The surface this nanobody covers on its target, a thioredoxin family protein from Streptomyces, spans two helical stretches and a loop leading into a strand. Exposed hydrophobic side chains lie there among acidic ones. Every structure and binding effect described here is computed rather than measured.

Target sequence: MKYASAVIEVNSVEQFSELLDTEPRLIVMFTATWCGPCRAIKPEFDRQSMEHGTVTFASVDIDRTPELARQFRIRQVPTFFAIVDGEQHDNFSGANWQRLDDMVHYLASH

Starting nanobody: QVQLVESGGGLVQVGGSLRLSCVVSGSISDNYLIGWYRQAPGKRREMVADIFSDGLALYAGSVKGRFTISRDNAKKTSYLQMNNVKPEDTGVYYCRLIRSSRYWGQGTQVTVSS

The two are predicted to dock like this:
């Protein structure tokens, strides 16, 4: 069965700024369509977004919104950030489902 | 109670520079995000720049490369350095604590003249 997704696709710096303003627990995935590892972990990111309603899941395509990728100094994809109350708490790169699960549970418990 | 007070506005010629300040006072945690917004006559208030407590900054496309946001956490102050100003930069500039619409400053007027 194919899962629905609660992931918000971020298309501008202004949209991202609004999420920072409104969402107390935010996980952001920087991704690209050409990225094999991104495609591999995306279903897990989508699934987690449906299972953890207290955490806001967002994705940023580095080609569609390059200003965000540049301002966050993204050097590889996928890269994940955990943001709590507007502050960065953790980040990691690579399709690492254990680190993703740890990050999501961290956000859900805070 | 938290208060935000902007200062440094005024008249500036096209191509000139101006530095705005936002002083945060009152009882608040150290881990806040500061945003600068502006509102031109007849327009909606728009995002200009955000700065995280560690100094990472985000800029609206219209000001990128011309404006620089910074902060001094010891002084509880954020600065907006406006360089190479254009007529479209005219407006009232506000600061706010991100995640709280209750904490806006009164605004400071910036008028760009030719």
């Amino acid at each position: 069965m194919k899962y629905a997704s609660a992931v918000i696709e971020v298309n501008s710096v202004e949209q991202f700024s609004e999420l920072l303003d409104t969402e107390p627990r935010l996980i952001v995935m920087f991704t690209a369509t050409w990225c094999g590892p991104c495609r591999a972990i995306k279903p897990e990111f989508d699934r987690q977004s449906m299972e953890h309603g207290t955490v806001t899941f967002a994705s940023v395509d580095i080609d569609r919104t390059p200003e965000l990728a540049r301002q966050f100094r993204i050097r590889q994809v996928p890269t994940f950030f955990a943001i709590v109350d507007g502050e960065q708490h953790d980040n990691f790169s690579g399709a690492n489902w254990q680190r993703l699960d740890d990050m999501v549970h961290y956000l859900a418990s805070h | 109670q938290v208060q935000l007070v902007e200062s440094g506005g005024g008249l500036v010629q096209v191509g000139g520079s101006l530095r705005l300040s936002c002083v945060v006072s009152g009882s608040i945690s150290d881990n806040y995000l500061i945003g600068w917004y502006r509102q031109a006559p007849g327009k909606r208030r728009e995002m200009v720049a955000d700065i995280f407590s560690d100094g990472l900054a985000l800029y609206a496309g219209s000001v990128k490369g011309r404006f620089t946001i910074s902060r001094d956490n010891a002084k509880k102050t954020s600065y907006l350095q406006m360089n190479n100003v254009k007529p479209e930069d005219t407006g009232v500039y506000y600061c706010r604590l991100i995640r709280s619409s209750r904490y806006w400053g009164q605004g400071t007027q910036v008028t760009v003249s030719s």

Numbering is sequential along each chain, not by an antibody scheme. Initially, the binder's CDR1 lies against target L20, G86 and E87, its CDR2 reaches from F16 and S17 to Q71, F72 and E87, and its CDR3 meets L20, D21, P24 and D85. Each mutant is made from, and compared with, the running best.

For this binder, Y32I with L58T is predicted to hinder binding severely. Y32 in CDR1 only grazes target E87, whereas L58 in CDR2 packs against target F16, Q71 and F72. The mutant cannot be placed reliably on the target. A small polar threonine plausibly suits that aromatic patch poorly, but the mutations are not separated, and the starting design stays.

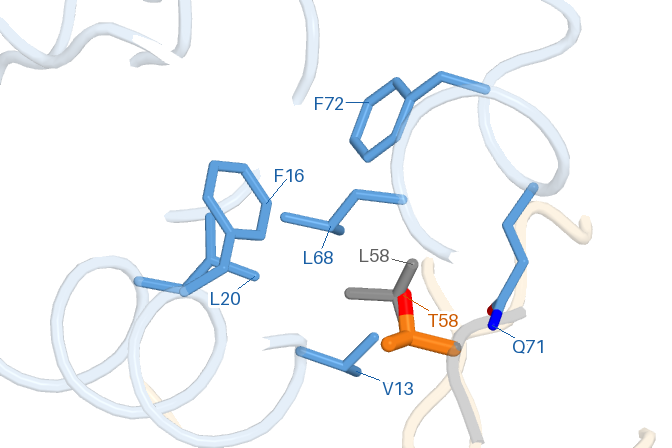
L58T, laid onto the earlier pose near target F16, Q71 and F72, with the old side chain gray, the new one orange and target residues blue. The close-ups each come from a single predicted structure, whose polar contacts are dashed; some don't hold up in repeat predictions, and the text doesn't count them.

The next mutant, I98G, is modelled as a looser binder than the running best. I98 in CDR3 rests on target L20 and D21, while glycine only brushes D21. Removing the side chain probably leaves L20 less well covered, and the mutation is dropped.

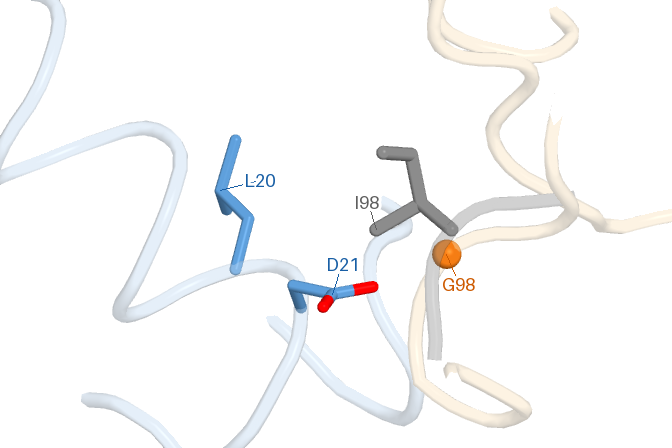
I98G beside target L20 and D21.

With I98V and S101D, the binder is expected to bind more tightly. Valine keeps the packing on target L20 and D21, and neither serine nor aspartate at CDR3 position 101 makes a lasting contact. The contacts do not explain the gain, and both mutations are carried forward.

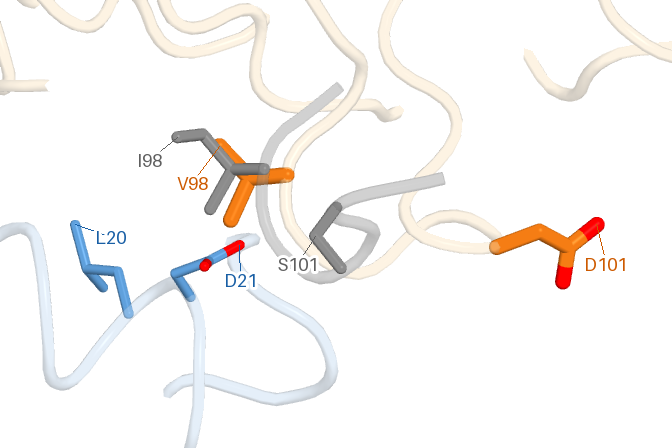
I98V and S101D, with target L20 and D21.

F52I together with L58I is predicted to hinder binding greatly. In CDR2, I52 keeps the phenylalanine's contacts with target L20, F72 and Q88 and adds a backbone hydrogen bond to Q88, but loses E87. I58 adds target V13 and S17 to the leucine's partners. Elsewhere, despite other new contacts, binder L33 leaves target L20, S53 loses a hydrogen bond to target E87, and A60 leaves target E14. The β-branched side chains may seat the binder differently, and neither is kept.

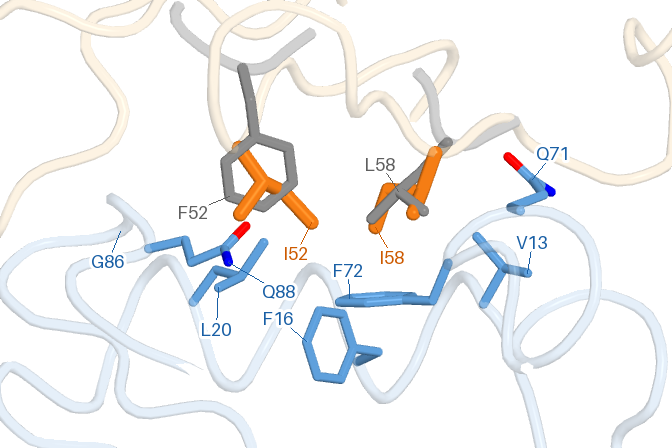
F52I and L58I among target F16, L20, Q71, F72 and Q88.

D54N yields a binder computed to be tighter than the running best. D54 in CDR2 has no persistent contact, and the asparagine lightly touches target E87 and Q88. Removing a negative charge near E87 may relieve repulsion. The mutation is retained.

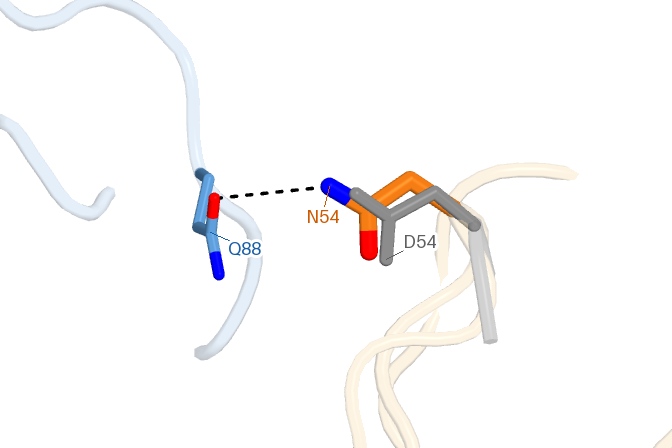
D54N near target Q88.

Once F52L is introduced, the binder is expected to bind much more loosely. F52 bridges target L20 and F72 on one side and G86, E87 and Q88 on the other, while leucine retains only G86 and E87. A new salt bridge from binder R102 to target D21 does not compensate. The aromatic ring appears to fill this space better, and F52 stays.

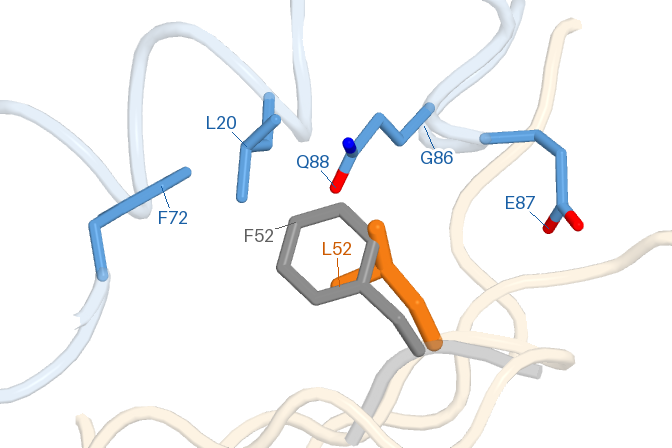
F52L with target L20, F72, G86, E87 and Q88.

In CDR3, R99G with S100R is predicted to help binding. R99 packs on target P24 and forms a salt bridge with D85. Glycine gives these up but makes a backbone hydrogen bond to target D21, while R100, replacing a serine without stable contacts, packs on D85. The loop thus keeps a positive charge by this acidic edge. Both mutations go forward, with their separate contributions unresolved.

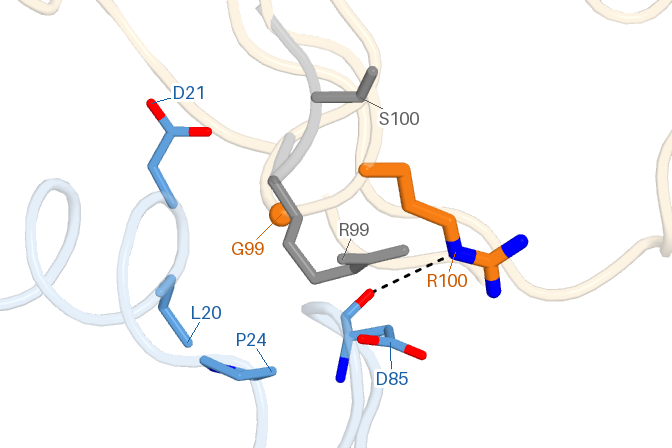
R99G and S100R near target D21, P24 and D85.

Evaluated alone, F52I is modelled as a far looser binder than the running best. The phenylalanine packs against target L20, F72 and Q88, and with isoleucine no dependable binding pose emerges. As with leucine, a smaller aliphatic side chain seems a poor substitute for the ring, so it is rejected.

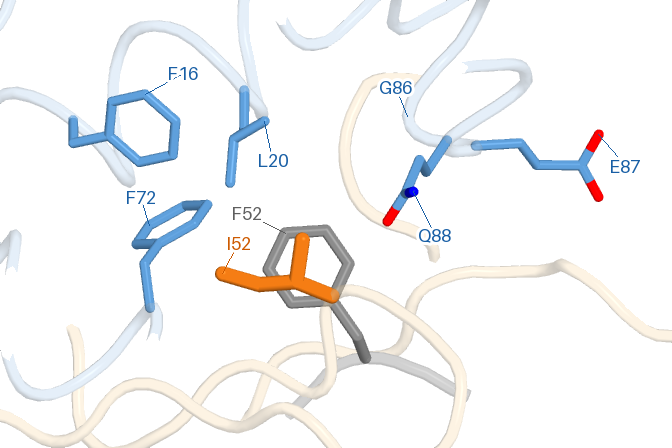
F52I with target F16, L20, F72 and Q88.

With D50N, the binder is expected to bind about as before. Aspartate and asparagine at this CDR2 position both hydrogen-bond to target S17, suggesting that the charge is dispensable. The running best keeps D50.

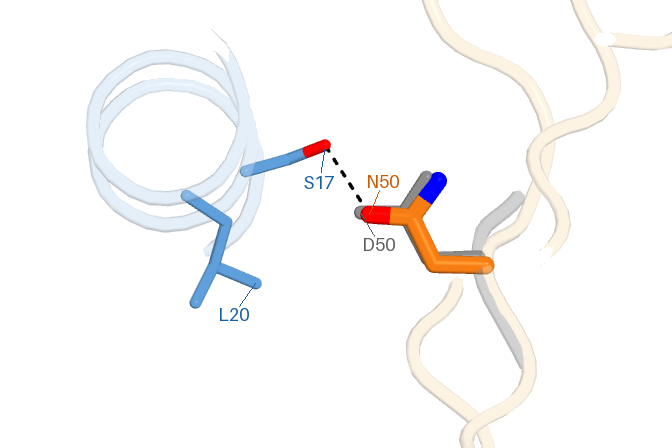
D50N beside target S17 and L20.

For this binder, Y32E is predicted to hinder binding. The tyrosine's light touch on target E87 disappears, and glutamate finds no steady partner. Repulsion from the acidic E87 is a likely cause, and Y32 remains.

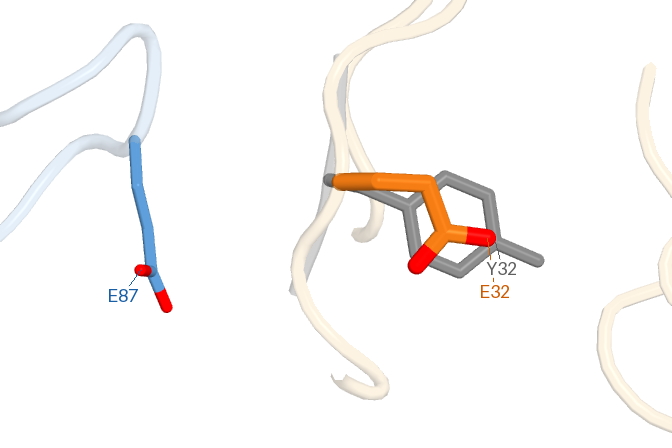
Y32E near target E87.

The mutant combining D50S and L56H is computed to be a much looser binder than the running best. The shorter serine loses the hydrogen bond to target S17. In CDR2, L56 packs on target Q71 and F72, whereas the more polar histidine only skims these and Q88. Either loss could be responsible, and both mutations are discarded.

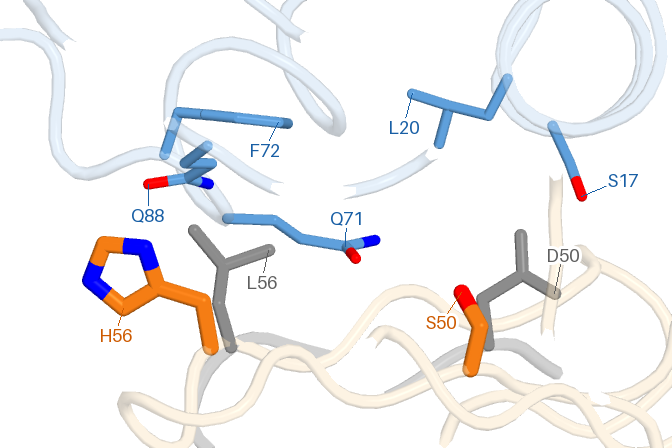
D50S and L56H with target S17, Q71, F72 and Q88.

Given G99F, the binder is expected to bind more loosely. The backbone hydrogen bond to target D21 is lost, and the ring finds no lasting contact. Binder V98 also leaves target L20 and D21, and L56 leaves target Q71. New contacts with target S17, G86 and Q88 do not offset what looks like a displaced CDR3, so G99 stays.

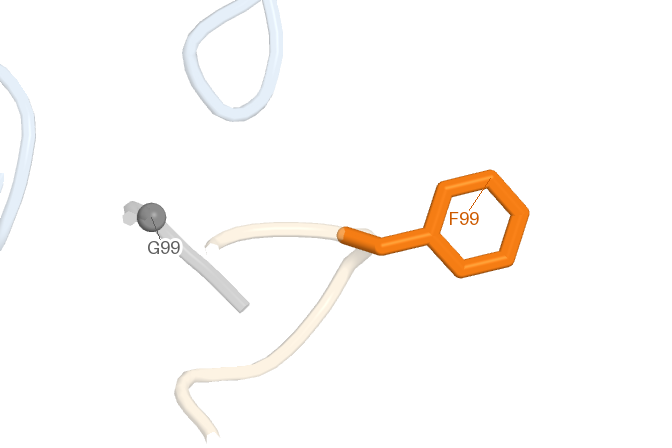
G99F, with the old binder laid onto the new pose and no target residue close enough to draw.

In CDR1, Y32H with L33F is predicted to hinder binding strongly. H32 grazes target G86 as well as E87, and F33 packs on target L20 and G86 as the leucine does. Binder F52, however, loses target Q88, perhaps because the added bulk at position 33 crowds it. The pair is not adopted.

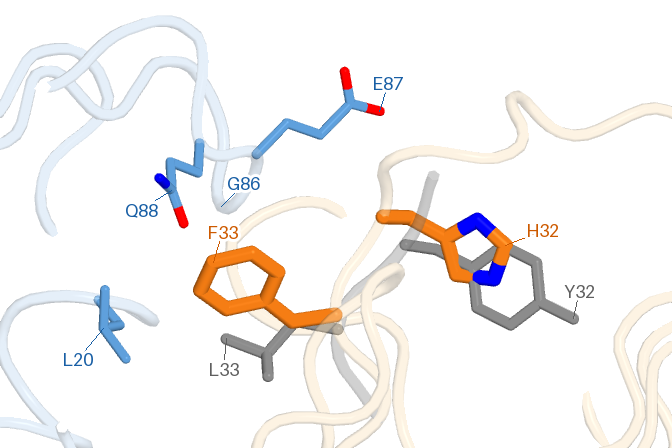
Y32H and L33F with target L20, G86, E87 and Q88.

A57S with G99K gives a binder modelled as looser than the running best. At CDR2 position 57, both residues make only marginal contact with target Q71. Lysine loses the glycine's hydrogen bond to target D21 and gains no stable partner, while binder L56 leaves target Q71 and F52 gains G86. The lost bond is a plausible but unisolated cause, and neither mutation is kept.

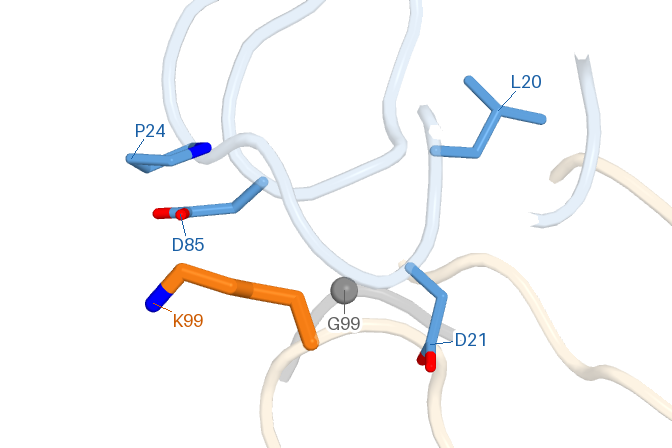
G99K near target L20, D21, P24 and D85.

With Y32H alone, the binder is expected to bind much as before. Histidine turns a glancing contact with target E87 into a hydrogen bond, without evident benefit, and is not retained. This points to L33F, alone or in combination, as the source of the earlier pair's large loss.

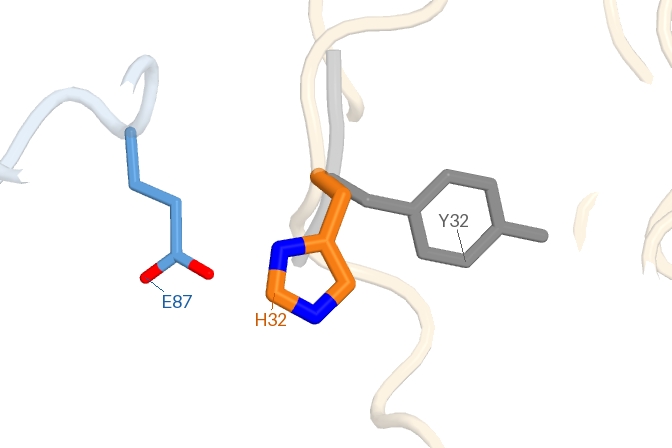
Y32H beside target E87.

V98I with G99R, which restores both starting residues, is predicted to be roughly binding-neutral. I98 packs on target L20 and D21 as valine does. R99 lies along target L20, D21, E23 and P24, hydrogen-bonds to the D21 backbone and forms a salt bridge with D85. Unlike phenylalanine or lysine, arginine engages the target here, which may explain why it is tolerated. The running best is unchanged.

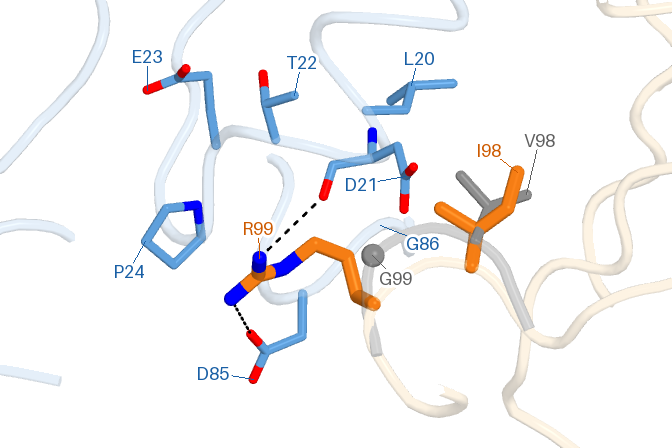
V98I and G99R with target L20, D21, E23, P24 and D85.

The best design overall carries D54N, I98V, R99G, S100R and S101D. It has a confidently modelled interface and is predicted to bind far better than the start.

Final nanobody: QVQLVESGGGLVQVGGSLRLSCVVSGSISDNYLIGWYRQAPGKRREMVADIFSNGLALYAGSVKGRFTISRDNAKKTSYLQMNNVKPEDTGVYYCRLVGRDRYWGQGTQVTVSS

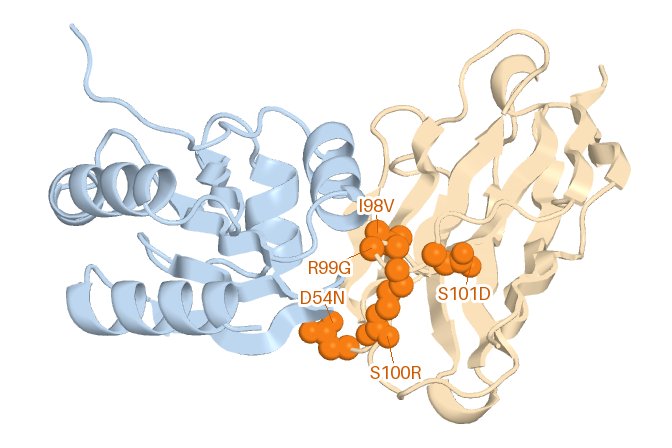
The final complex, with the target pale blue, the binder pale orange and side chains that differ from the start as orange spheres.

The predictions favor a binder that covers target F16, L20 and F72 with closely fitting hydrophobic side chains. Phenylalanine at binder position 52 is the clearest requirement, with valine or isoleucine at 98. Leucines at 33, 56 and 58 complete the cover, although these were changed only in pairs. Around this core, the predictions favor aspartate or asparagine at 50 to hydrogen-bond with target S17, asparagine over aspartate at 54, and tyrosine or histidine at 32. Target D21 and D85 suit a CDR3 bearing arginines, at 96, 100 and 102 in the final design, with glycine or arginine at 99 to engage D21. The predictions disfavor acidic side chains near target E87, leucine or isoleucine at binder position 52, glycine at 98, phenylalanine at 99, and probably lysine at 99 or extra bulk at 33.